Interviewer: The target is a DUF3247 family protein from Xanthomonadaceae.

Target sequence: MSKYADAVHTDPETIAALQAWLPHLPEQAQVLVLLDDGTQVSGTVSVRPTLQTFRDHHEHEGINGVLRLDDLLDPAQQHYIWLDRIREVQPLAPAS

Starting Fv, numbered sequentially along each chain: VH: DVQLQESGPSLVKPSQTLSLTCSVTGDSIGSGIWSWIRKFPGNRLEYMGYVGIFGRTYYNPSLKSRISITRDTSKNQYYLDLNSVTTEDTATYYCANLALDYWGQGTLVTVSA VL: DIVLTQSPATLSVTPGNSVSLSCRASQSVNKKLHWYQQKSHESPRLLIKYSLMRESGIPSRFRGRGRGTRFRLSINSVETEDFGMYFCQQGNIVPPTFGGGTKLEIK

Modelled complex:
């Protein structure tokens, strides 16, 4: 299937910034993700995200990635977050 | 367990810079988002800002350009500098993570001539 | 910023009776509304996260409910250790903001 994204990146500096998130998003980690619009999303990383090639809506190719979080309160609810929208990642305290 | 501890002067004169340190144990500050919050006399709480995992900061617009939050990952500490203080900055200052599930004990800072 | 309005400002109660504290948000915070207790000269203690989840070690007499813009904290059969300040806090949009607090005091 064709993979489309609202934004794609080709500059090495931006791609390196996307890459830098991956060690903070290991599979099964519980995290709070702060988005660039100020929104906070908390959940469990279902699978470690990867950088992949996408096309934007003008058919330009570039790099992005998708983070999938299972919602902290309702695990059947899933959040799909573009890596270039992430402003911060905070590990959450382990549930006792 | 993660523990946070504020340190710094308890008395600062008007127009000076208020400088506080938060020491973190039990986790590396390089992998989290670390905040400063203050509580005024009268129990109003104000979120001041954070420093994130790559050193990026957020500052509450109410503090404009008076605030600076920095960190030193080798010491596992992060810092608050609040410039040009007035008596209205008298408050108890807390360090905390962004999720606000870990708080320091708080330190009262009085701004008085 | 999202404004949180707590009411009442003060609640006087005889131990053994029950109370309900209110928090209203100026815009939806979904379920990202948290409740804290703060006693004199202590840091805030998280009681309820995400509107309804009790933190570890919090007695079952504390119950939260609500979503969107209207939230409540109930304390059934208030005990003497429950007196103090209670704050709501929203964690939906940075900056986190706090309500003005409700003081729970002995009648």
């Amino acid at each position: 299937m064709s993979k489309y994204a609202d934004a794609v990146h080709t500059d090495p500096e931006t791609i390196a910034a996307l890459q830098a998130w991956l060690p903070h998003l290991p599979e099964q980690a519980q995290v709070l993700v702060l988005l660039d619009d100020g929104t906070q999303v908390s959940g469990t990383v279902s699978v470690r995200p990867t950088l992949q090639t996408f096309r934007d809506h003008h058919e330009h190719e570039g790099i992005n990635g998708v983070l999938r979080l299972d919602d902290l309160l309702d695990p059947a609810q899933q959040h799909y977050i573009w890596l270039d929208r992430i402003r911060e990642v905070q590990p959450l305290a382990p549930a006792s | 367990d993660v523990q946070l501890q504020e340190s710094g002067p308890s008395l600062v004169k008007p127009s000076q810079t208020l400088s506080l340190t938060c020491s973190v144990t039990g986790d590396s500050i390089g992998s989290g988002i670390w905040s400063w919050i203050r509580k005024f006399p009268g129990n109003r709480l104000e979120y001041m800002g954070y420093v994130g995992i790559f050193g990026r900061t957020y500052y509450n617009p109410s503090l404009k350009s008076r605030i600076s939050i920095t960190r030193d990952t080798s010491k596992n500490q992060y810092y608050l500098d609040l410039n040009s203080v007035t008596t209205e900055d008298t408050a108890t200052y807390y360090c905390a993570n962004l999720a606000l599930d870990y708080w320091g004990q708080g330190t009262l800072v009085t701004v008085s001539a | 910023d999202i404004v949180l309005t707590q009411s009442p400002a003060t609640l006087s109660v005889t131990p053994g009776n029950s109370v309900s504290l209110s928090c209203r948000a100026s815009q939806s915070v979904n379920k990202k509304l948290h409740w804290y207790q703060q006693k004199s000269h202590e840091s805030p203690r998280l009681l309820i996260k995400y509107s309804l989840m009790r933190e570890s070690g919090i007695p079952s007499r504390f119950r939260g409910r609500g979503r969107g813009t209207r939230f409540r904290l109930s304390i059934n059969s208030v005990e003497t250790e429950d007196f103090g300040m209670y704050f709501c806090q929203q964690g939906n949009i940075v900056p986190p903001t706090f309500g003005g607090g409700t003081k729970l005091e002995i009648k």

Designer: All structures and binding changes here are computed predictions, not laboratory measurements.

Interviewer: What does VH R56N/L98T do?

Designer: It brings a large predicted loss. VH R56 and L98 normally hydrogen-bond to the target's R87 backbone and Q90, respectively. The candidate has no reliable pose, leaving the cause unclear.

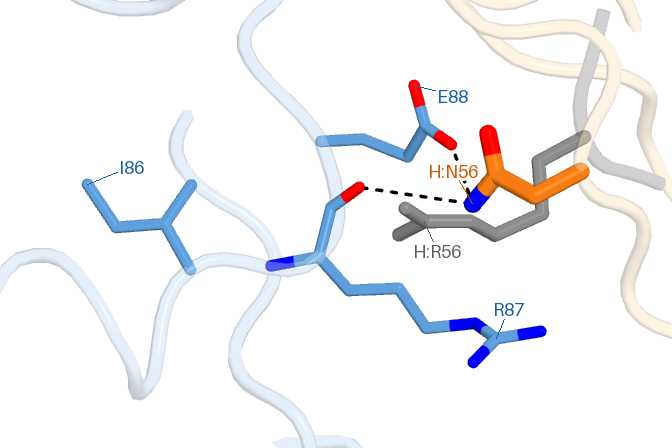
VH R56N near target I86, R87 and E88, with old side chains gray, new ones orange and target residues blue. Throughout, dashed lines are the polar contacts of just the one model drawn; a bond that most other predictions lack is treated as absent in the text.

Interviewer: And VH R56P with VL Y50R?

Designer: Another large predicted loss, again with uncertain placement. Proline cannot supply arginine's hydrogen bonds, and VL Y50 gives up a ring that lies against target L72 and L73. Either could matter.

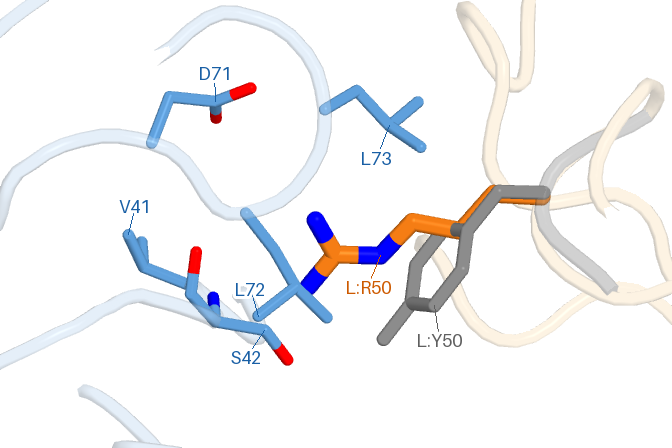
VL Y50R, overlaid on the earlier pose, near target S42, L72 and L73.

Interviewer: What about VH G32F/Y50K?

Designer: Predicted binding falls sharply, and no dependable pose emerges. VH G32 only grazes target P91, while VH Y50 rests on target L34 and E88, where lysine may substitute poorly for a ring.

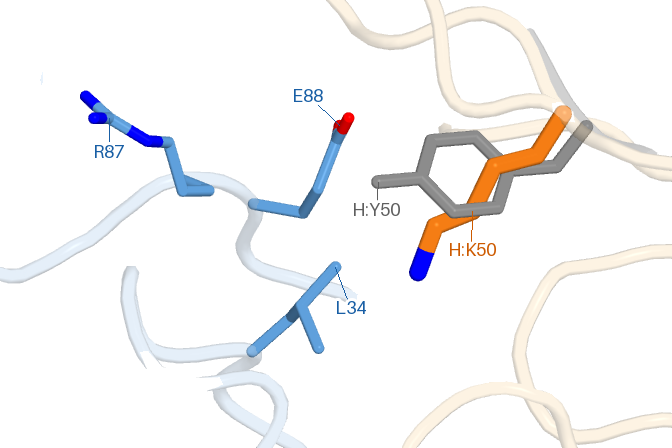
VH Y50K near target L34, R87 and E88.

Interviewer: How does VL K32Y/V94L fare?

Designer: It gives a predicted gain and becomes the working design. At VL 32, the hydrogen bond moves from the backbone of target Q40 to that of S42. VL L94 keeps valine's contact with target L34 and backbone bond to G38, but leans on G38 instead of Q40. VL I93 also meets target T39. The pair may fit this strand and loop better.

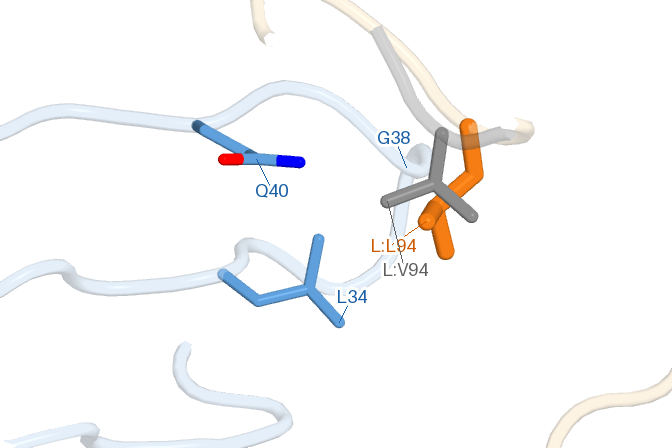
VL V94L near target L34, G38 and Q40.

Interviewer: What happens with VH G52N/R56L?

Designer: The predicted loss is large. Where glycine hardly reaches target E88, asparagine hydrogen-bonds to it, but VH I53 loses its own backbone bond there. VH L56 also drops arginine's bond to the target R87 backbone.

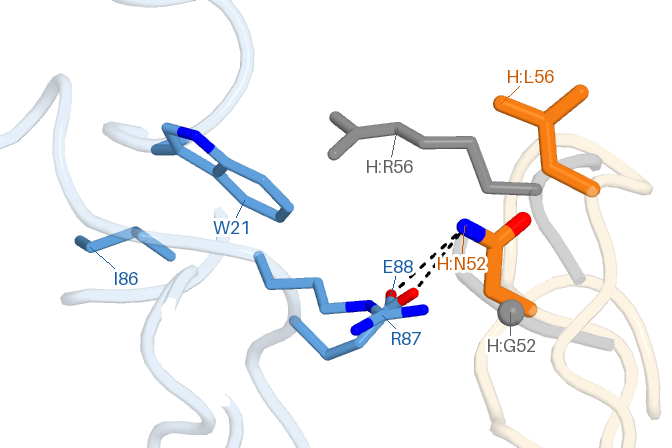
VH G52N/R56L near target W21, R87 and E88.

Interviewer: And VH G52N with VL Y32I?

Designer: Again, a large predicted loss. VL I32 touches target Q40 but has no hydroxyl for the S42 backbone. VH N52 once more bonds to target E88 while VH I53 lets go, suggesting that asparagine displaces a useful backbone interaction.

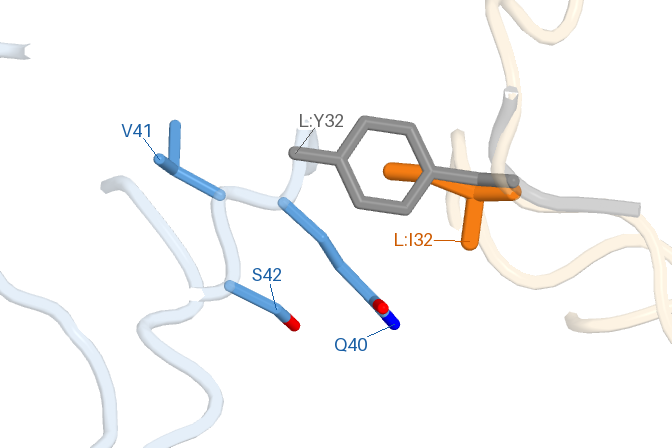
VL Y32I near target Q40, V41 and S42.

Interviewer: What comes of VH I33V/I53L?

Designer: A predicted gain, so both replacements join the working design. The smaller VH V33 gives up packing against target V89 and Q90 but retains its backbone bond to Q90. VH L53 adds target W21 and V89 to isoleucine's H24 contact, perhaps filling the space between helix and strand better. VL K31 also forms a salt bridge with target D71.

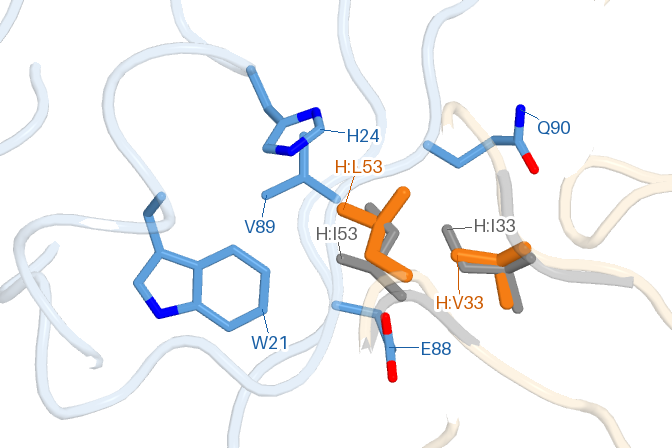
VH I33V/I53L near target W21, H24, E88, V89 and Q90.

Interviewer: How about VH L53H/L98S?

Designer: That pair produces a large predicted loss. Histidine adds hydrogen bonds to target E88 and the V89 backbone but stops packing against V89, while serine loses VH L98's backbone bond to target Q90. The new bonds may not repay the cost of burying polar groups.

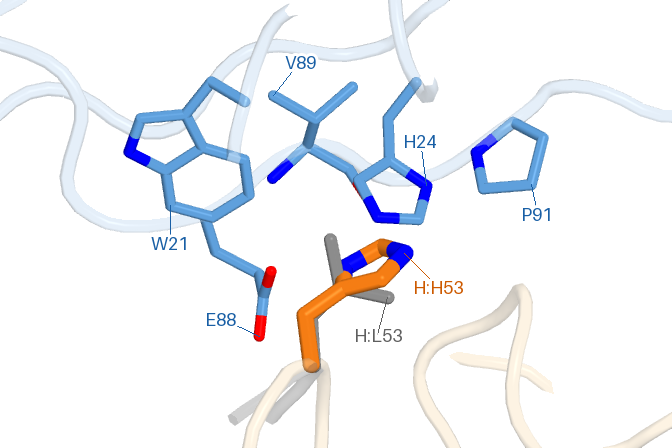
VH L53H near target W21, H24, E88 and V89.

Interviewer: And VH L53Y with VL E55H?

Designer: Predicted binding is essentially unchanged, so the working design stays. Tyrosine exchanges leucine's target V89 contact for a hydrogen bond to H24, and VH F54 leaves target W21, possibly an even trade. VL 55 is peripheral with either side chain.

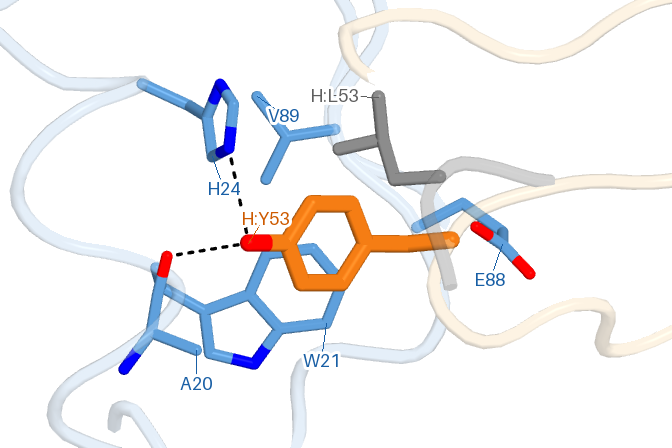
VH L53Y near target W21, H24 and V89.

Interviewer: What does VH G52M with VL E55S give?

Designer: A large predicted loss, without a trustworthy pose. Both original residues merely brush the target, at E88 and S96 respectively. Methionine may crowd VH 52, though the contacts cannot confirm it.

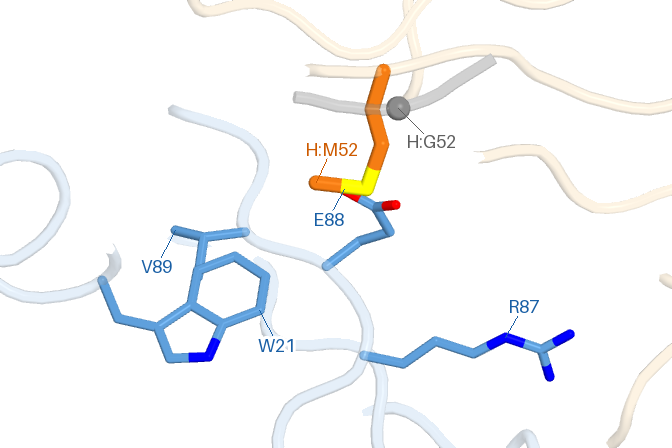
VH G52M, overlaid on the earlier pose, near target W21, R87 and E88.

Interviewer: What about VH L53I with VL Y50I?

Designer: There is no real predicted change, and neither is kept. VH I53 holds target H24 and V89 but misses W21. VL I50 loses tyrosine's bond to target S42 yet covers L72 and L73, so hydrophobic contact may compensate.

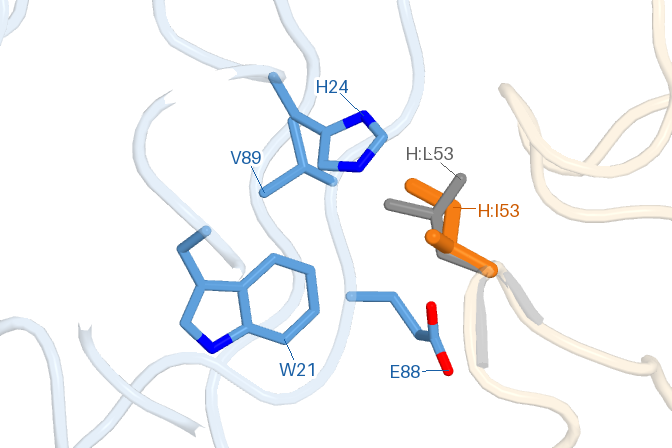
VH L53I near target W21, H24 and V89.

Interviewer: And VH G52T with VL L94V?

Designer: The prediction is a large loss, with placement unresolved. Valine at VL 94 already sits against target L34 in the starting design, so suspicion falls on threonine replacing the glycine beside target E88.

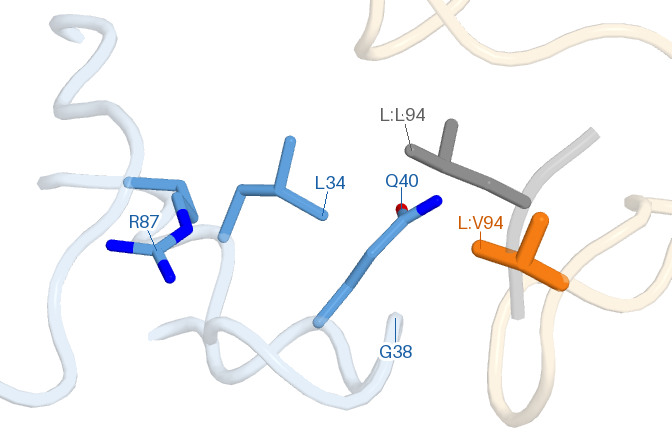
VL L94V near target L34, G38 and Q40.

Interviewer: How does VH Y102F with VL R54N do?

Designer: Predicted binding holds level, and the working design stands. VH 102 loses a faint touch on target A93, and VL 54 its backbone bond to target S96. Those contacts with the target's tail appear dispensable.

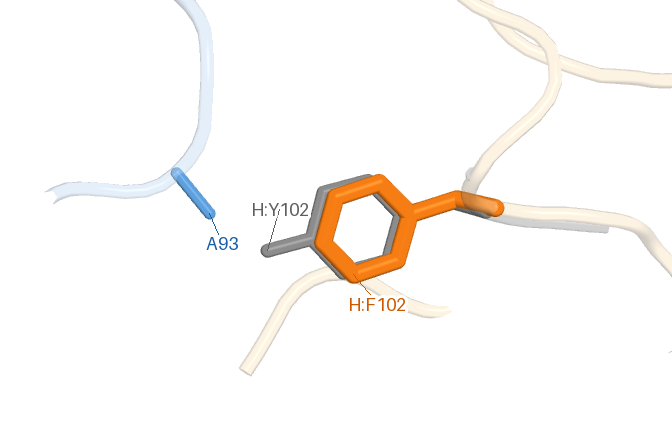
VH Y102F near target A93.

Interviewer: What follows from VH F54M/Y58R?

Designer: A large predicted loss. VH F54 lies against target A20 and W21, whereas methionine finds no stable contact. VH 58 stays marginal, shifting from target R87 toward L34. The helix probably favors the flat ring, although this candidate does not isolate it.

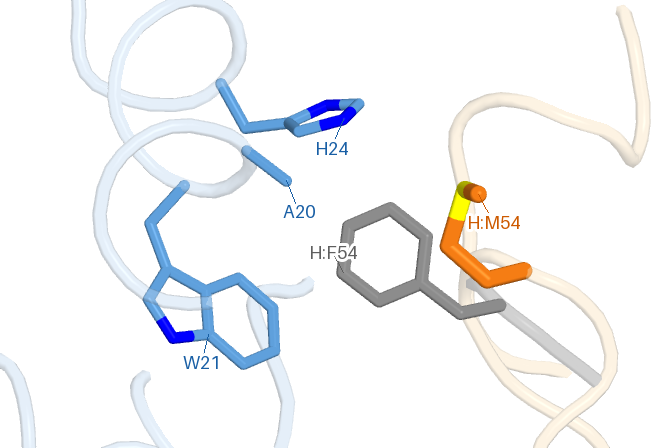
VH F54M near target A20, W21 and H24.

Interviewer: And VH L53A with VL K49V?

Designer: This comes out as a predicted loss. Alanine keeps target W21 and the backbone bond to E88 but seems too short for H24 and V89. VL V49 drops lysine's faint contacts with the target's tail, and VL Y32 loses target Q40 and S42.

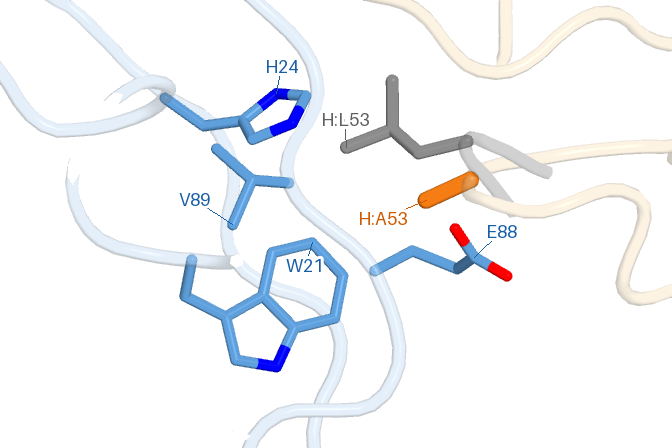
VH L53A near target W21, H24 and V89.

Interviewer: What about VH G32Q with VL N92Q?

Designer: The pair yields a predicted gain and enters the working design. Where glycine barely reaches, VH Q32 hydrogen-bonds to target Q90 and rests on P91. VL Q92 keeps asparagine's backbone pairing with target Q40, so VH Q32 is the likelier contributor. The gain comes despite VH L53 leaving target W21 and VH L98 losing its bond to target Q90.

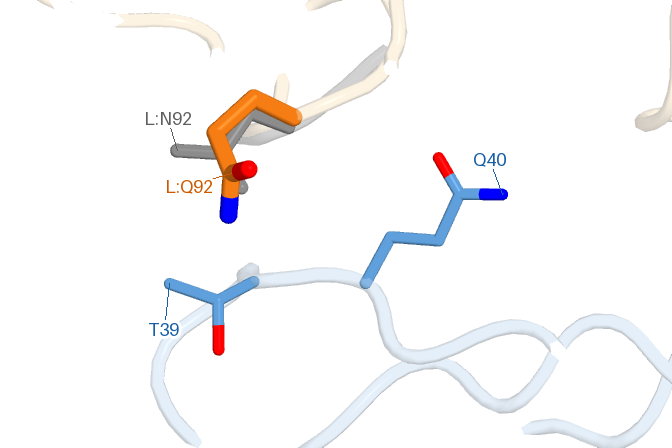
VL N92Q near target T39 and Q40.

Interviewer: How does VL Y50K/I93V fare?

Designer: It shows a predicted loss. Lysine retains the bond to target S42 and adds a salt bridge to D71, but abandons tyrosine's packing on S42, L72 and L92. Valine only skims target T39, where isoleucine sits firmly. The charge pair apparently cannot replace that packing.

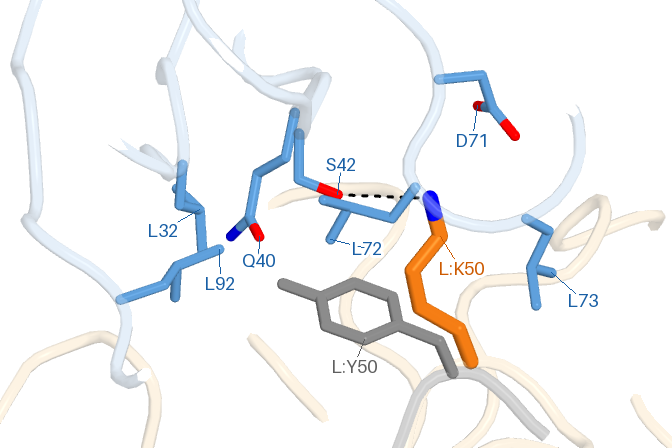
VL Y50K near target S42, D71, L72 and L92.

Interviewer: And VH Y58F with VL Q92M?

Designer: Predicted binding stays about the same, so neither is adopted. VH 58 still just grazes target R87, and VL 92 pairs with target Q40 through backbone atoms, which methionine supplies equally well.

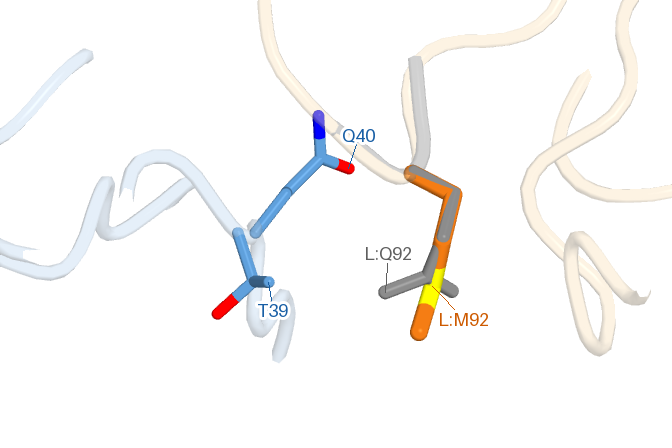
VL Q92M near target T39 and Q40.

Interviewer: Which design is best overall?

Designer: The one carrying VH G32Q/I33V/I53L and VL K32Y/N92Q/V94L, a large predicted gain over the start with a confidently modelled interface.

Its sequence: VH: DVQLQESGPSLVKPSQTLSLTCSVTGDSIGSQVWSWIRKFPGNRLEYMGYVGLFGRTYYNPSLKSRISITRDTSKNQYYLDLNSVTTEDTATYYCANLALDYWGQGTLVTVSA VL: DIVLTQSPATLSVTPGNSVSLSCRASQSVNKYLHWYQQKSHESPRLLIKYSLMRESGIPSRFRGRGRGTRFRLSINSVETEDFGMYFCQQGQILPPTFGGGTKLEIK

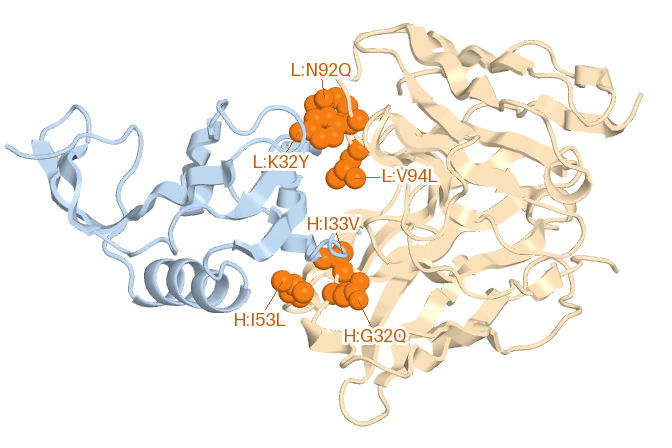
The final complex, with the target pale blue, the binder pale orange and changed side chains as orange spheres.

Interviewer: What does this target want from a binder?

Designer: The predictions favor backbone hydrogen bonds along two stretches: VH 53 and 33 to target E88 and Q90, and VL 94 and 92 to target G38 and Q40. Around these, they favor leucine at VH 53 and phenylalanine at VH 54 against the target helix, and VH Y50 and VL L94 on target L34. VL 50 suits tyrosine or isoleucine beside target L72. Polar partners fit too: VH Q32 for target Q90, VL Y32 for the target S42 backbone, and VL K31 for target D71.

Because replacements come in pairs, individual preferences remain inferences. Every candidate replacing VH G52 or R56 shows a large predicted loss, so both are best retained. The predictions also discourage shrinking VH 53 to alanine, or giving up hydrophobic packing just to add a hydrogen bond or salt bridge.